# Design review: a minibinder for a bacterial DNA repair methyltransferase

The target is a bacterial methylated-DNA--[protein]-cysteine S-methyltransferase, or possibly one domain of it.

Target sequence: MLPFGSMEAQERMAPAPQGLVEQPLRVLMPSPIGELGVELRGTTVTRLLIEPAPAEREIFLSLHGIDGSDFLDEVFGRLSEYFAGARRKLELELDLGACGLDSFTRRVLKETAKIPYGRTRTYQEIAEHTGRPGAGREVLSALLGNPIPILIPCHRVVHGKADFGGYVGGAERKIWLLDLESQGIQVY

Starting minibinder, 63 residues: MNFGKVSPRELFLLILDFIEEGGDVDEFLREFFEKYPESRSYINEEWLRLTFEEFKRFHDRRQ

In silico complex, binder last:
């Protein structure tokens, strides 16, 4: 029998996941929107950086000359298929536990993850779905801190048809991703 | 006949390598389709040109 929330919190805050035994793998991957820095632990994705800054880039390995895991090959393959328009659903396991996100940001990311490929929601709609109507600006701020863009599709949250709003990877990449998703599946 | 199909993953690595060697999109398209002629049945040439140009644009901005 779980005590009133505290035992559940302890179980979720139990000793570091198996990742202490298994070091994170950080790899730079090519893409049509620039270099991606992807961090993996076991079979989960824990971060994705779009064009990592020079200091951040230093902790990532190039694909060239490394022995990948089966999961690394799966992640790179699925992302590449997505960017080629050959995959709509990535279906990769994510772990946000180490990111230190506040509860509002977690709710925003959860609602954002529900937006289907090729569809959009407004910042105000997301705010309403998190139980904070009128908090659209705070939704934008939370989404700019998305630790795993693409897989958590913050590019699908917009102001409206003529104004897409900000994006963690910059406005030009947001437009590119929305264009990709508005076209049919490419031949592959 | 199905041997040698180029996956999106393989394609992106080929594009990156070609750009790092200093090649341009017209050279890439010629050499790619010469080496993988069957790929014309599943890779649209205009799409491939635009994709190469996106890789090149971001590569050049990092320089």
């Amino acid at each position: 029998m779980l005590p009133f929330g505290s035992m559940e919190a302890q179980e979720r805050m139990a000793p570091a996941p198996q990742g202490l035994v298994e070091q994170p793998l950080r790899v730079l991957m090519p893409s049509p929107i620039g270099e991606l820095g992807v961090e993996l632990r076991g079979t989960t994705v824990t971060r994705l950086l779009i064009e990592p800054a020079p200091a951040e880039r230093e902790i990532f390995l190039s694909l060239h000359g490394i022995d990948g895991s089966d999961f690394l090959d799966e992640v790179f393959g699925r992302l590449s298929e997505y960017f080629a328009g050959a995959r709509r659903k990535l279906e990769l396991e994510l772990d946000l536990g180490a990111c230190g996100l506040d509860s509002f940001t977690r709710r925003v990311l959860k609602e954002t993850a529900k937006i289907p490929y090729g569809r959009t929601r407004t910042y105000q709609e997301i705010a309403e779905h998190t139980g904070r109507p009128g908090a659209g600006r705070e939704v934008l701020s939370a989404l700019l801190g998305n630790p795993i863009p693409i897989l958590i599709p913050c590019h699908r949250v917009v102001h409206g048809k003529a104004d897409f709003g900000g994006y963690v990877g910059g406005a030009e990449r947001k437009i590119w991703l929305l264009d990709l998703e508005s076209q049919g599946i490419q031949v592959y | 006949m199905n041997f040698g199909k180029v996956s999106p993953r393989e394609l992106f690595l080929l594009i990156l390598d070609f750009i790092e060697e200093g090649g341009d999109v017209d050279e890439f398209l010629r050499e790619f389709f010469e080496k993988y002629p069957e790929s014309r049945s599943y890779i649209n040439e205009e799409w491939l040109r635009l994709t190469f140009e996106e890789f090149k644009r971001f590569h050049d901005r990092r320089q």

The site on the target joins a strand and loop running from Pro30 to Gly34 with a helical face bearing Phe76, Ser80, Phe83 and Ala84. Around them lie the target's Tyr188 and its acidic Glu51, Asp73 and Glu172. The binder meets this surface mainly through helices 1 and 4.

All structures and binding effects here are computed rather than measured. Each trial mutates the best binder so far, called the reference, and is compared with it.

## 1. F12I/I43K

The binder takes F12I/I43K, and the predicted outcome is a large decline in binding. In the reference, Phe12 on helix 1 rests against the target's Pro32, Ser80 and Phe83, while the binder's loop residue Ile43 touches target Tyr188. The variant cannot be placed reliably. Losing the aromatic ring and putting a charge at a nonpolar contact could each be responsible.

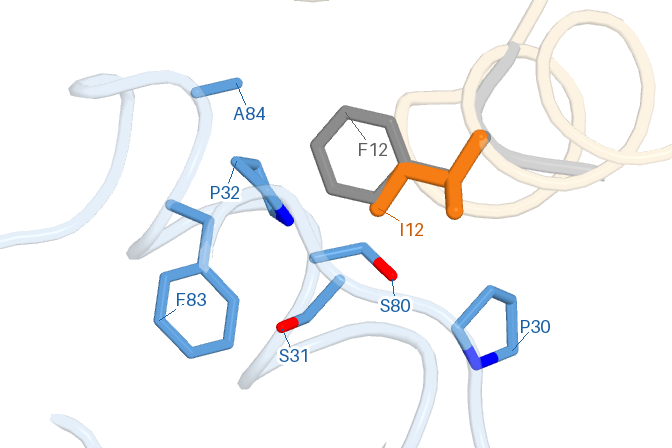
F12I, overlaid on the reference pose near target Pro32, Ser80 and Phe83, with the old side chain gray, the new one orange and target residues blue. Dashes in these pictures mark polar contacts in a single prediction; the text goes by what most predictions agree on, which may be fewer bonds.

## 2. F12W/F58L

With F12W/F58L, predicted binding deteriorates sharply. Binder Phe58, on helix 4, covers the target's Pro32, Ile33, Gly34 and Arg173 in the reference, but the variant's position is uncertain. Tryptophan may crowd the space around position 12, or leucine may cover too little at 58.

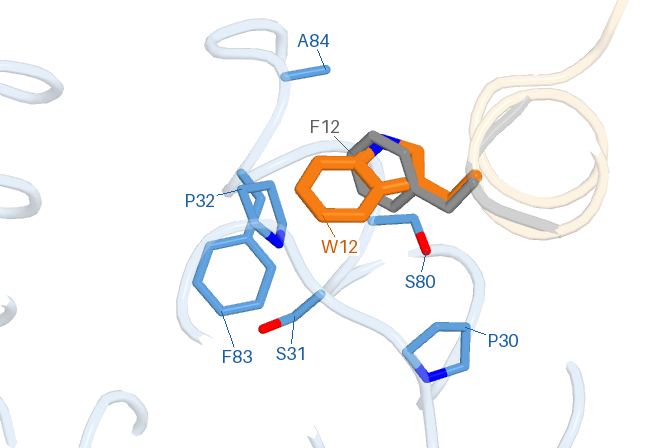
F12W, overlaid on the reference pose beside target Pro32, Ser80 and Phe83.

## 3. P8H

P8H is computed to be strongly unfavorable for binding. Pro8, in binder helix 1, nestles among the target's Ser80, Glu81, Ala84 and Tyr188. No dependable complex emerges with histidine, suggesting that a larger, polar ring is a poor substitute for compact, rigid proline.

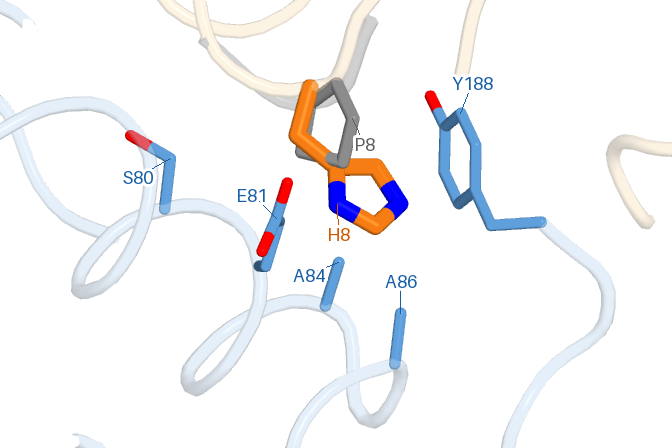
P8H, superimposed on the reference pose among target Ser80, Glu81, Ala84 and Tyr188.

## 4. S41R

In the model, S41R appears to leave the binder far worse at binding. Ser41, in binder helix 3, has no consistent contact with the target, and the arginine variant has no trustworthy placement. The contacts do not explain this loss.

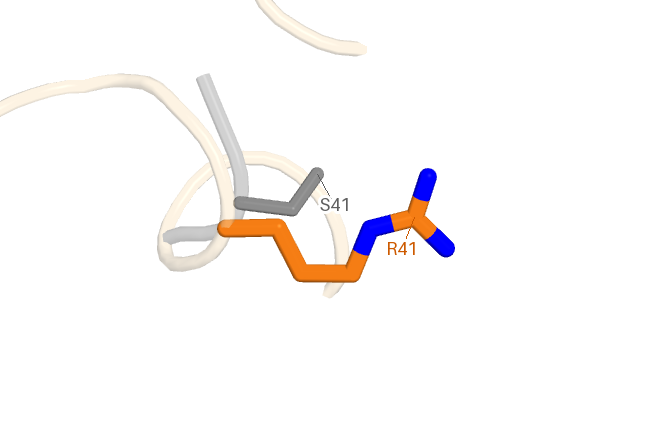
S41R, overlaid on the reference pose, with no target residue near enough to draw.

## 5. R9L

The next mutation is R9L, and the result is a steep fall in predicted binding. Arg9, on binder helix 1, forms a salt bridge with target Asp73 and lies against target Phe76 and Gly77. The variant's binding mode is unresolved. Leucine can pack but lacks arginine's reach and charge, either of which may matter.

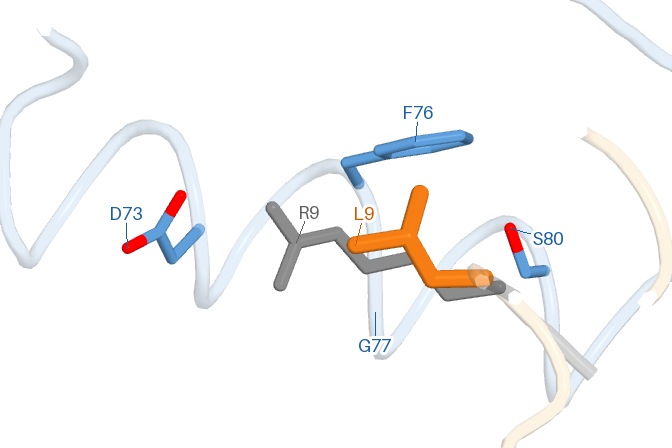
R9L, shown on the reference pose with target Asp73, Phe76 and Gly77.

## 6. R9E

With R9E, modelled binding drops far below that of the reference. No reliable arrangement replaces the arginine's salt bridge and packing. Glutamate would bring a negative charge near target Asp73, so repulsion is a plausible contributor.

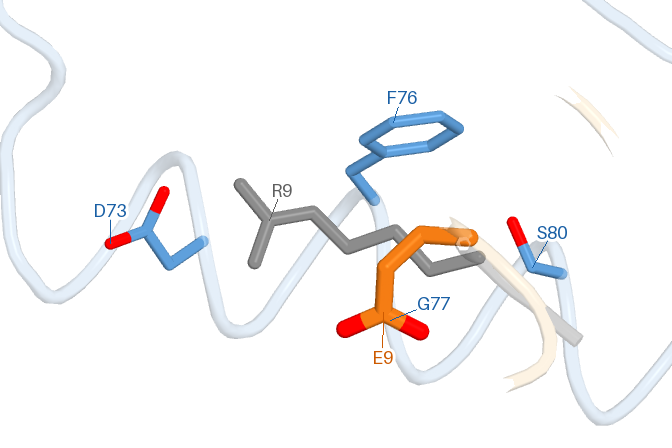
R9E, overlaid on the reference pose near target Asp73, Phe76 and Gly77.

## 7. F12I

F12I alone is predicted to be highly unfavorable. The binder again cannot be placed with confidence, so this mutation suffices for a loss like that in trial 1, while the effect of I43K stays unknown. Short, branched isoleucine probably cannot span the target's Pro32, Ser80 and Phe83 as a phenyl ring does.

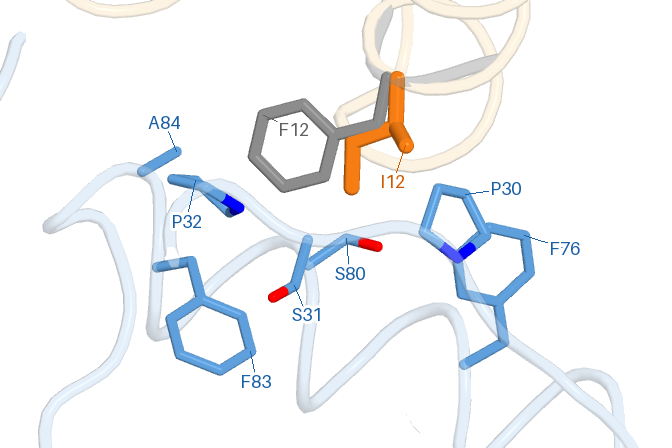
F12I, superimposed on the reference pose with target Pro32, Phe76, Ser80 and Phe83.

## 8. E54S

In the model, E54S appears to make the binder far better at binding. Glu54, on binder helix 4, simply rests on target Pro32. Serine keeps that contact and adds hydrogen bonds to the Pro32 backbone and to target Trp176, so a short hydroxyl side chain seems to suit this spot better than a longer acid.

Elsewhere, the backbone of binder Val6 gains a hydrogen bond to target Tyr188 and binder Phe12 reaches target Ala84, although binder Arg9 loses its salt bridge. The E54S variant becomes the reference.

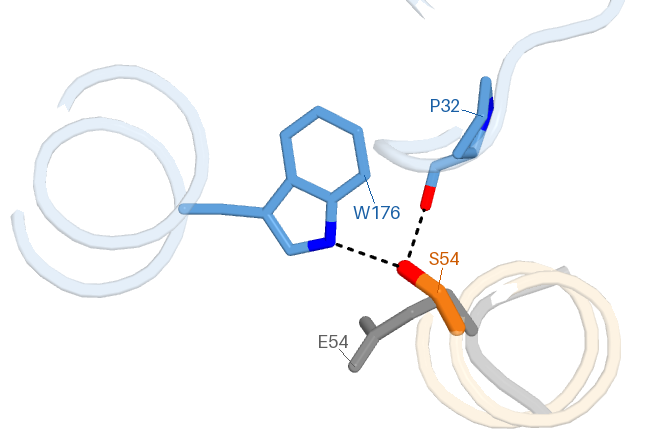
E54S beside target Pro32 and Trp176.

## 9. F55M

The binder takes F55M, and predicted binding improves. On helix 4, Phe55 touches the target's Pro30, Ser31 and Pro32, whereas methionine touches only the last two. Binder Phe12 now reaches target Pro30 and binder Thr51 meets target Pro32, suggesting that flexible methionine lets its neighbors settle against the strand.

Binder Arg9 also trades a hydrogen bond to the backbone of target Asp73 for its earlier salt bridge. Binder Ser54 keeps its hydrogen bond to target Pro32, but loses its packing there and its bond to target Trp176. F55M joins E54S in the reference.

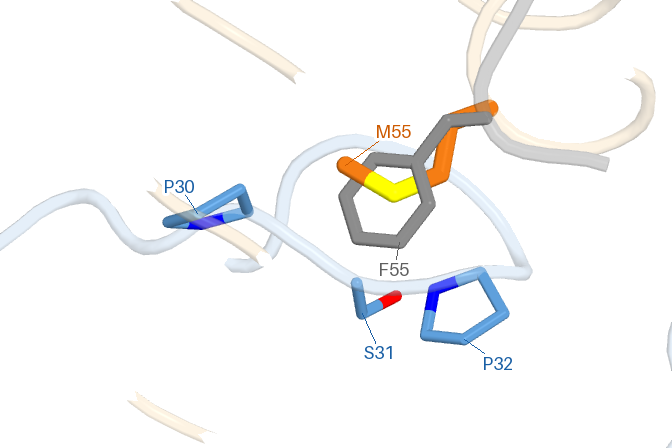
F55M against target Pro30, Ser31 and Pro32.

## 10. W47F/M55Y

With W47F/M55Y, computed binding deteriorates severely. On the reference's helix 4, Trp47 contacts the target's Ala84 and Val187, and Met55 lies along target Ser31 and Pro32. The variant yields no convincing complex. Reduced coverage at 47 or a rigid, bulky ring at 55 could be the cause, but the trial cannot separate them.

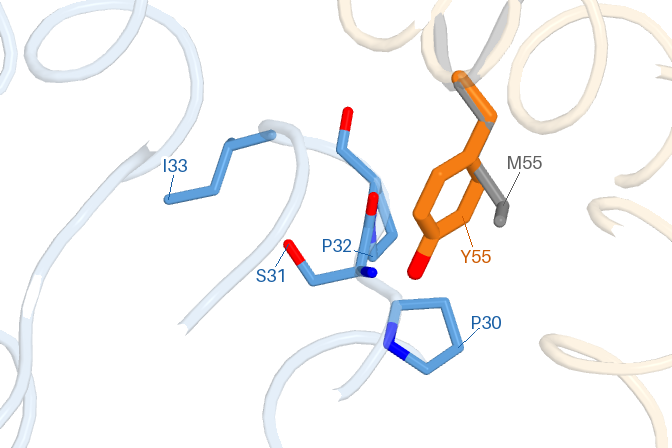
M55Y, overlaid on the reference pose along target Pro30 to Ile33.

## 11. R9W

R9W is modelled as very unfavorable for binding. Tryptophan keeps the contact with target Phe76 and adds the target's Met29 and Leu63, but gives up the salt bridge to Asp73. Together with R9L and R9E, this suggests that the position prefers a long, positive side chain, and that extra nonpolar contact does not compensate.

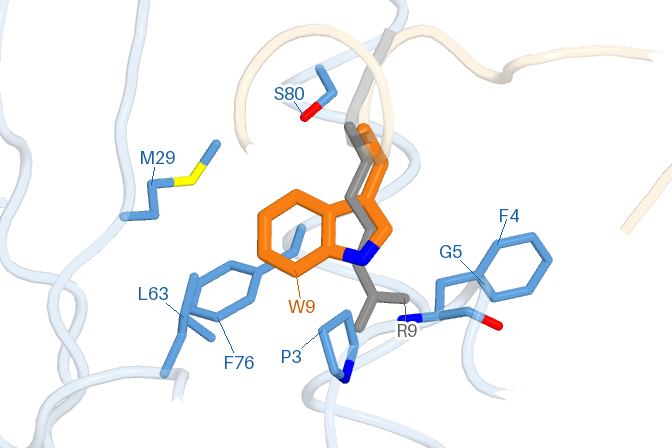
R9W among target Met29, Leu63 and Phe76.

## 12. F12N

In the prediction, F12N leaves the binder much worse at binding. The reference's Phe12 now spans the target's Pro30, Pro32, Ser80, Phe83 and Ala84, while the variant has no well-defined placement. Small, polar asparagine probably leaves this largely nonpolar patch poorly covered.

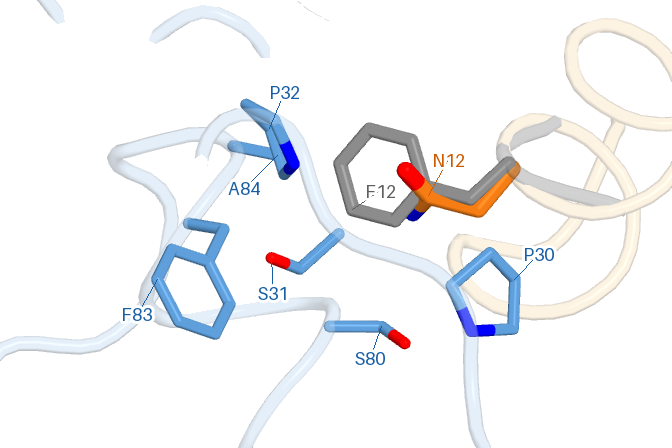
F12N, shown on the reference pose with target Pro30, Pro32, Phe83 and Ala84.

## 13. L16I/R62A

The mutations L16I/R62A are made together, and the outcome is a gain in predicted binding. On binder helix 1, isoleucine keeps leucine's contact with target Pro30. On helix 4, Arg62 touches target Glu35 and forms a salt bridge with target Glu51, whereas alanine merely sits against Glu51. Binder Phe58 also loses contact with target Pro32.

These contacts do not account for the gain, and neither mutation can be credited alone. Both enter the reference.

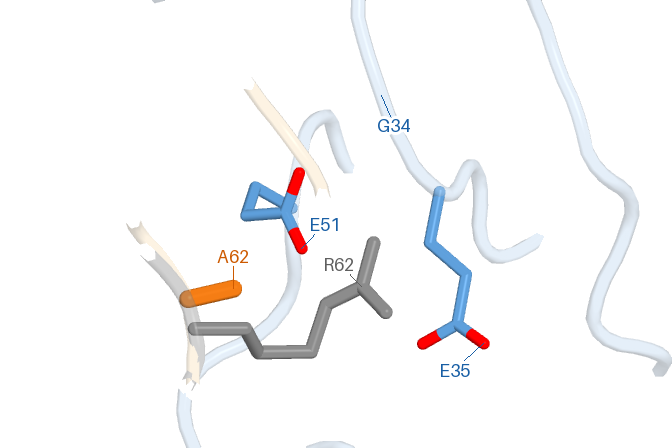
R62A near target Gly34, Glu35 and Glu51.

## 14. F3L

With F3L, predicted binding holds about steady. Neither side chain at this binder loop position engages the target consistently. Binder Trp47 picks up a contact with target Tyr188 without evident benefit, and the reference keeps Phe3.

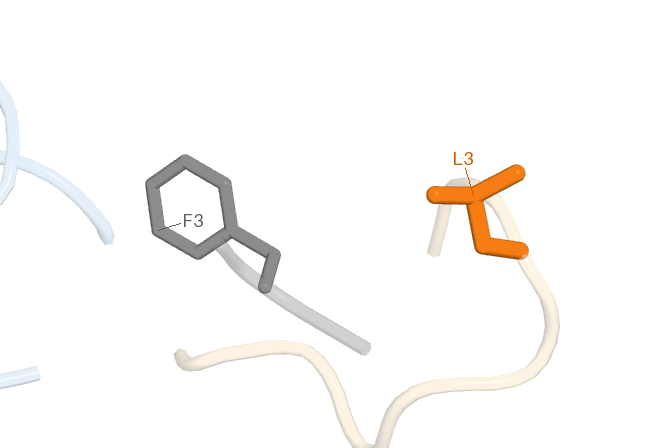
F3L, with the reference binder overlaid on the new pose and no target residue near enough to draw.

## 15. P8V/F58Y

P8V/F58Y is computed to be strongly unfavorable. Valine keeps all of proline's target partners, while tyrosine at 58 gains target Pro32 and loses target Glu172. Binder Arg9 adds target Gly77, but binder Thr51 and Met55 lose target Pro32, and binder Ala62 loses target Glu51. Helix 4 may therefore sit less snugly, through either mutation or both.

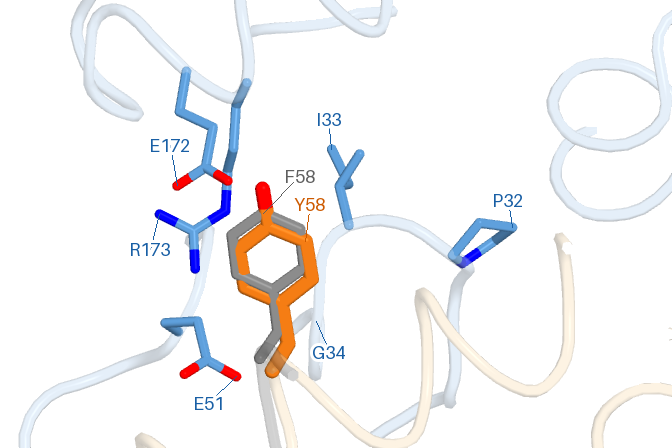
F58Y among target Pro32, Ile33, Gly34, Glu172 and Arg173.

## 16. D17E

In the model, D17E appears to leave binding no better or worse. Both acids at this position in binder helix 1 form a hydrogen bond with target His64, and the longer glutamate also leans against it. The added contact seems to bring little, and Asp17 stays in the reference.

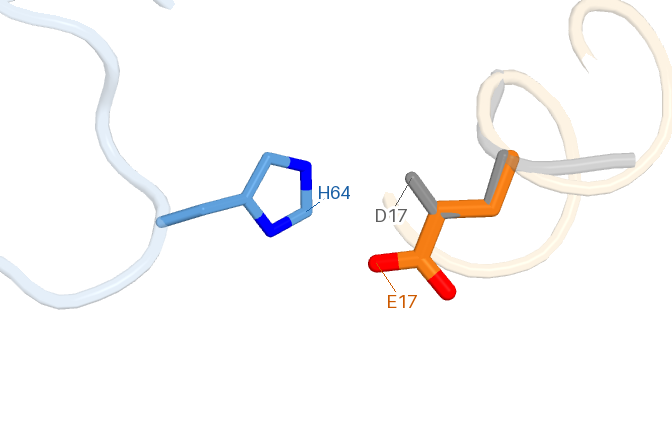
D17E beside target His64.

## 17. N2E

The binder takes N2E, with essentially no change in predicted binding. Its loop residue Asn2 only grazes target Tyr188, and glutamate makes no lasting contact, which suggests a peripheral position. Binder Trp47 again gains target Tyr188. The mutation is not carried forward.

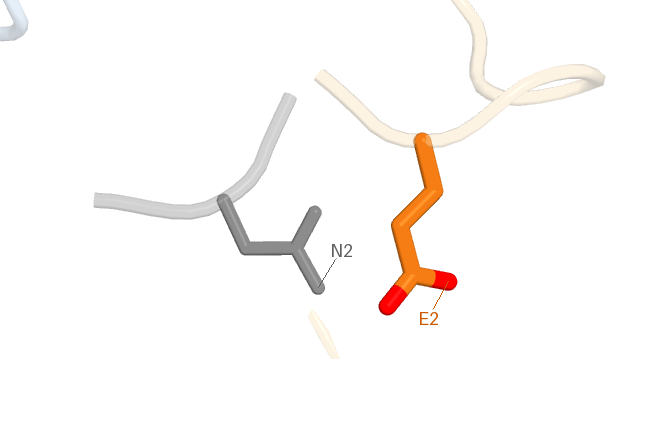
N2E, with the reference binder overlaid on the new pose and no target residue within drawing range.

## The final design and what the target favors

The best design carries L16I/E54S/F55M/R62A. It is predicted to bind far better than the starting design, and its interface is modelled with confidence.

Final sequence: MNFGKVSPRELFLLIIDFIEEGGDVDEFLREFFEKYPESRSYINEEWLRLTFESMKRFHDRAQ

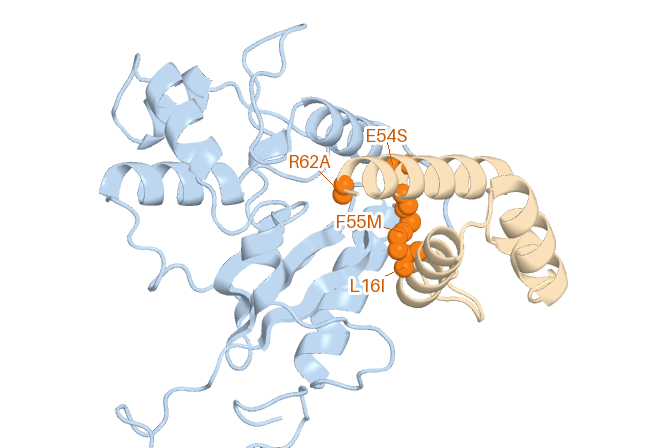
The whole final complex, with the target pale blue, the binder pale orange and side chains that differ from the start as orange spheres.

On binder helix 1, the predictions favor compact proline at 8, arginine at 9 beside target Asp73, and phenylalanine at 12 over the patch around target Pro32 and Phe83. The binder's aliphatic Leu13 and Ile16 add cover over target Pro30.

On helix 4, they favor serine at 54, where a small side chain can donate a hydrogen bond to the backbone of target Pro32, and flexible, nonpolar methionine at 55. The binder's aromatic Trp47 and Phe58 are reasonable to keep, though they are changed only in double mutants, as are positions 16 and 62. A salt bridge from 62 appears dispensable, while those from binder Arg57 and Arg61 to target Glu172 remain untested.

The predictions argue against histidine at binder position 8, nonpolar or acidic replacements at 9, smaller side chains at 12 and, for unclear reasons, arginine at 41. They show little to gain from the mutations tried at 2, 3 and 17.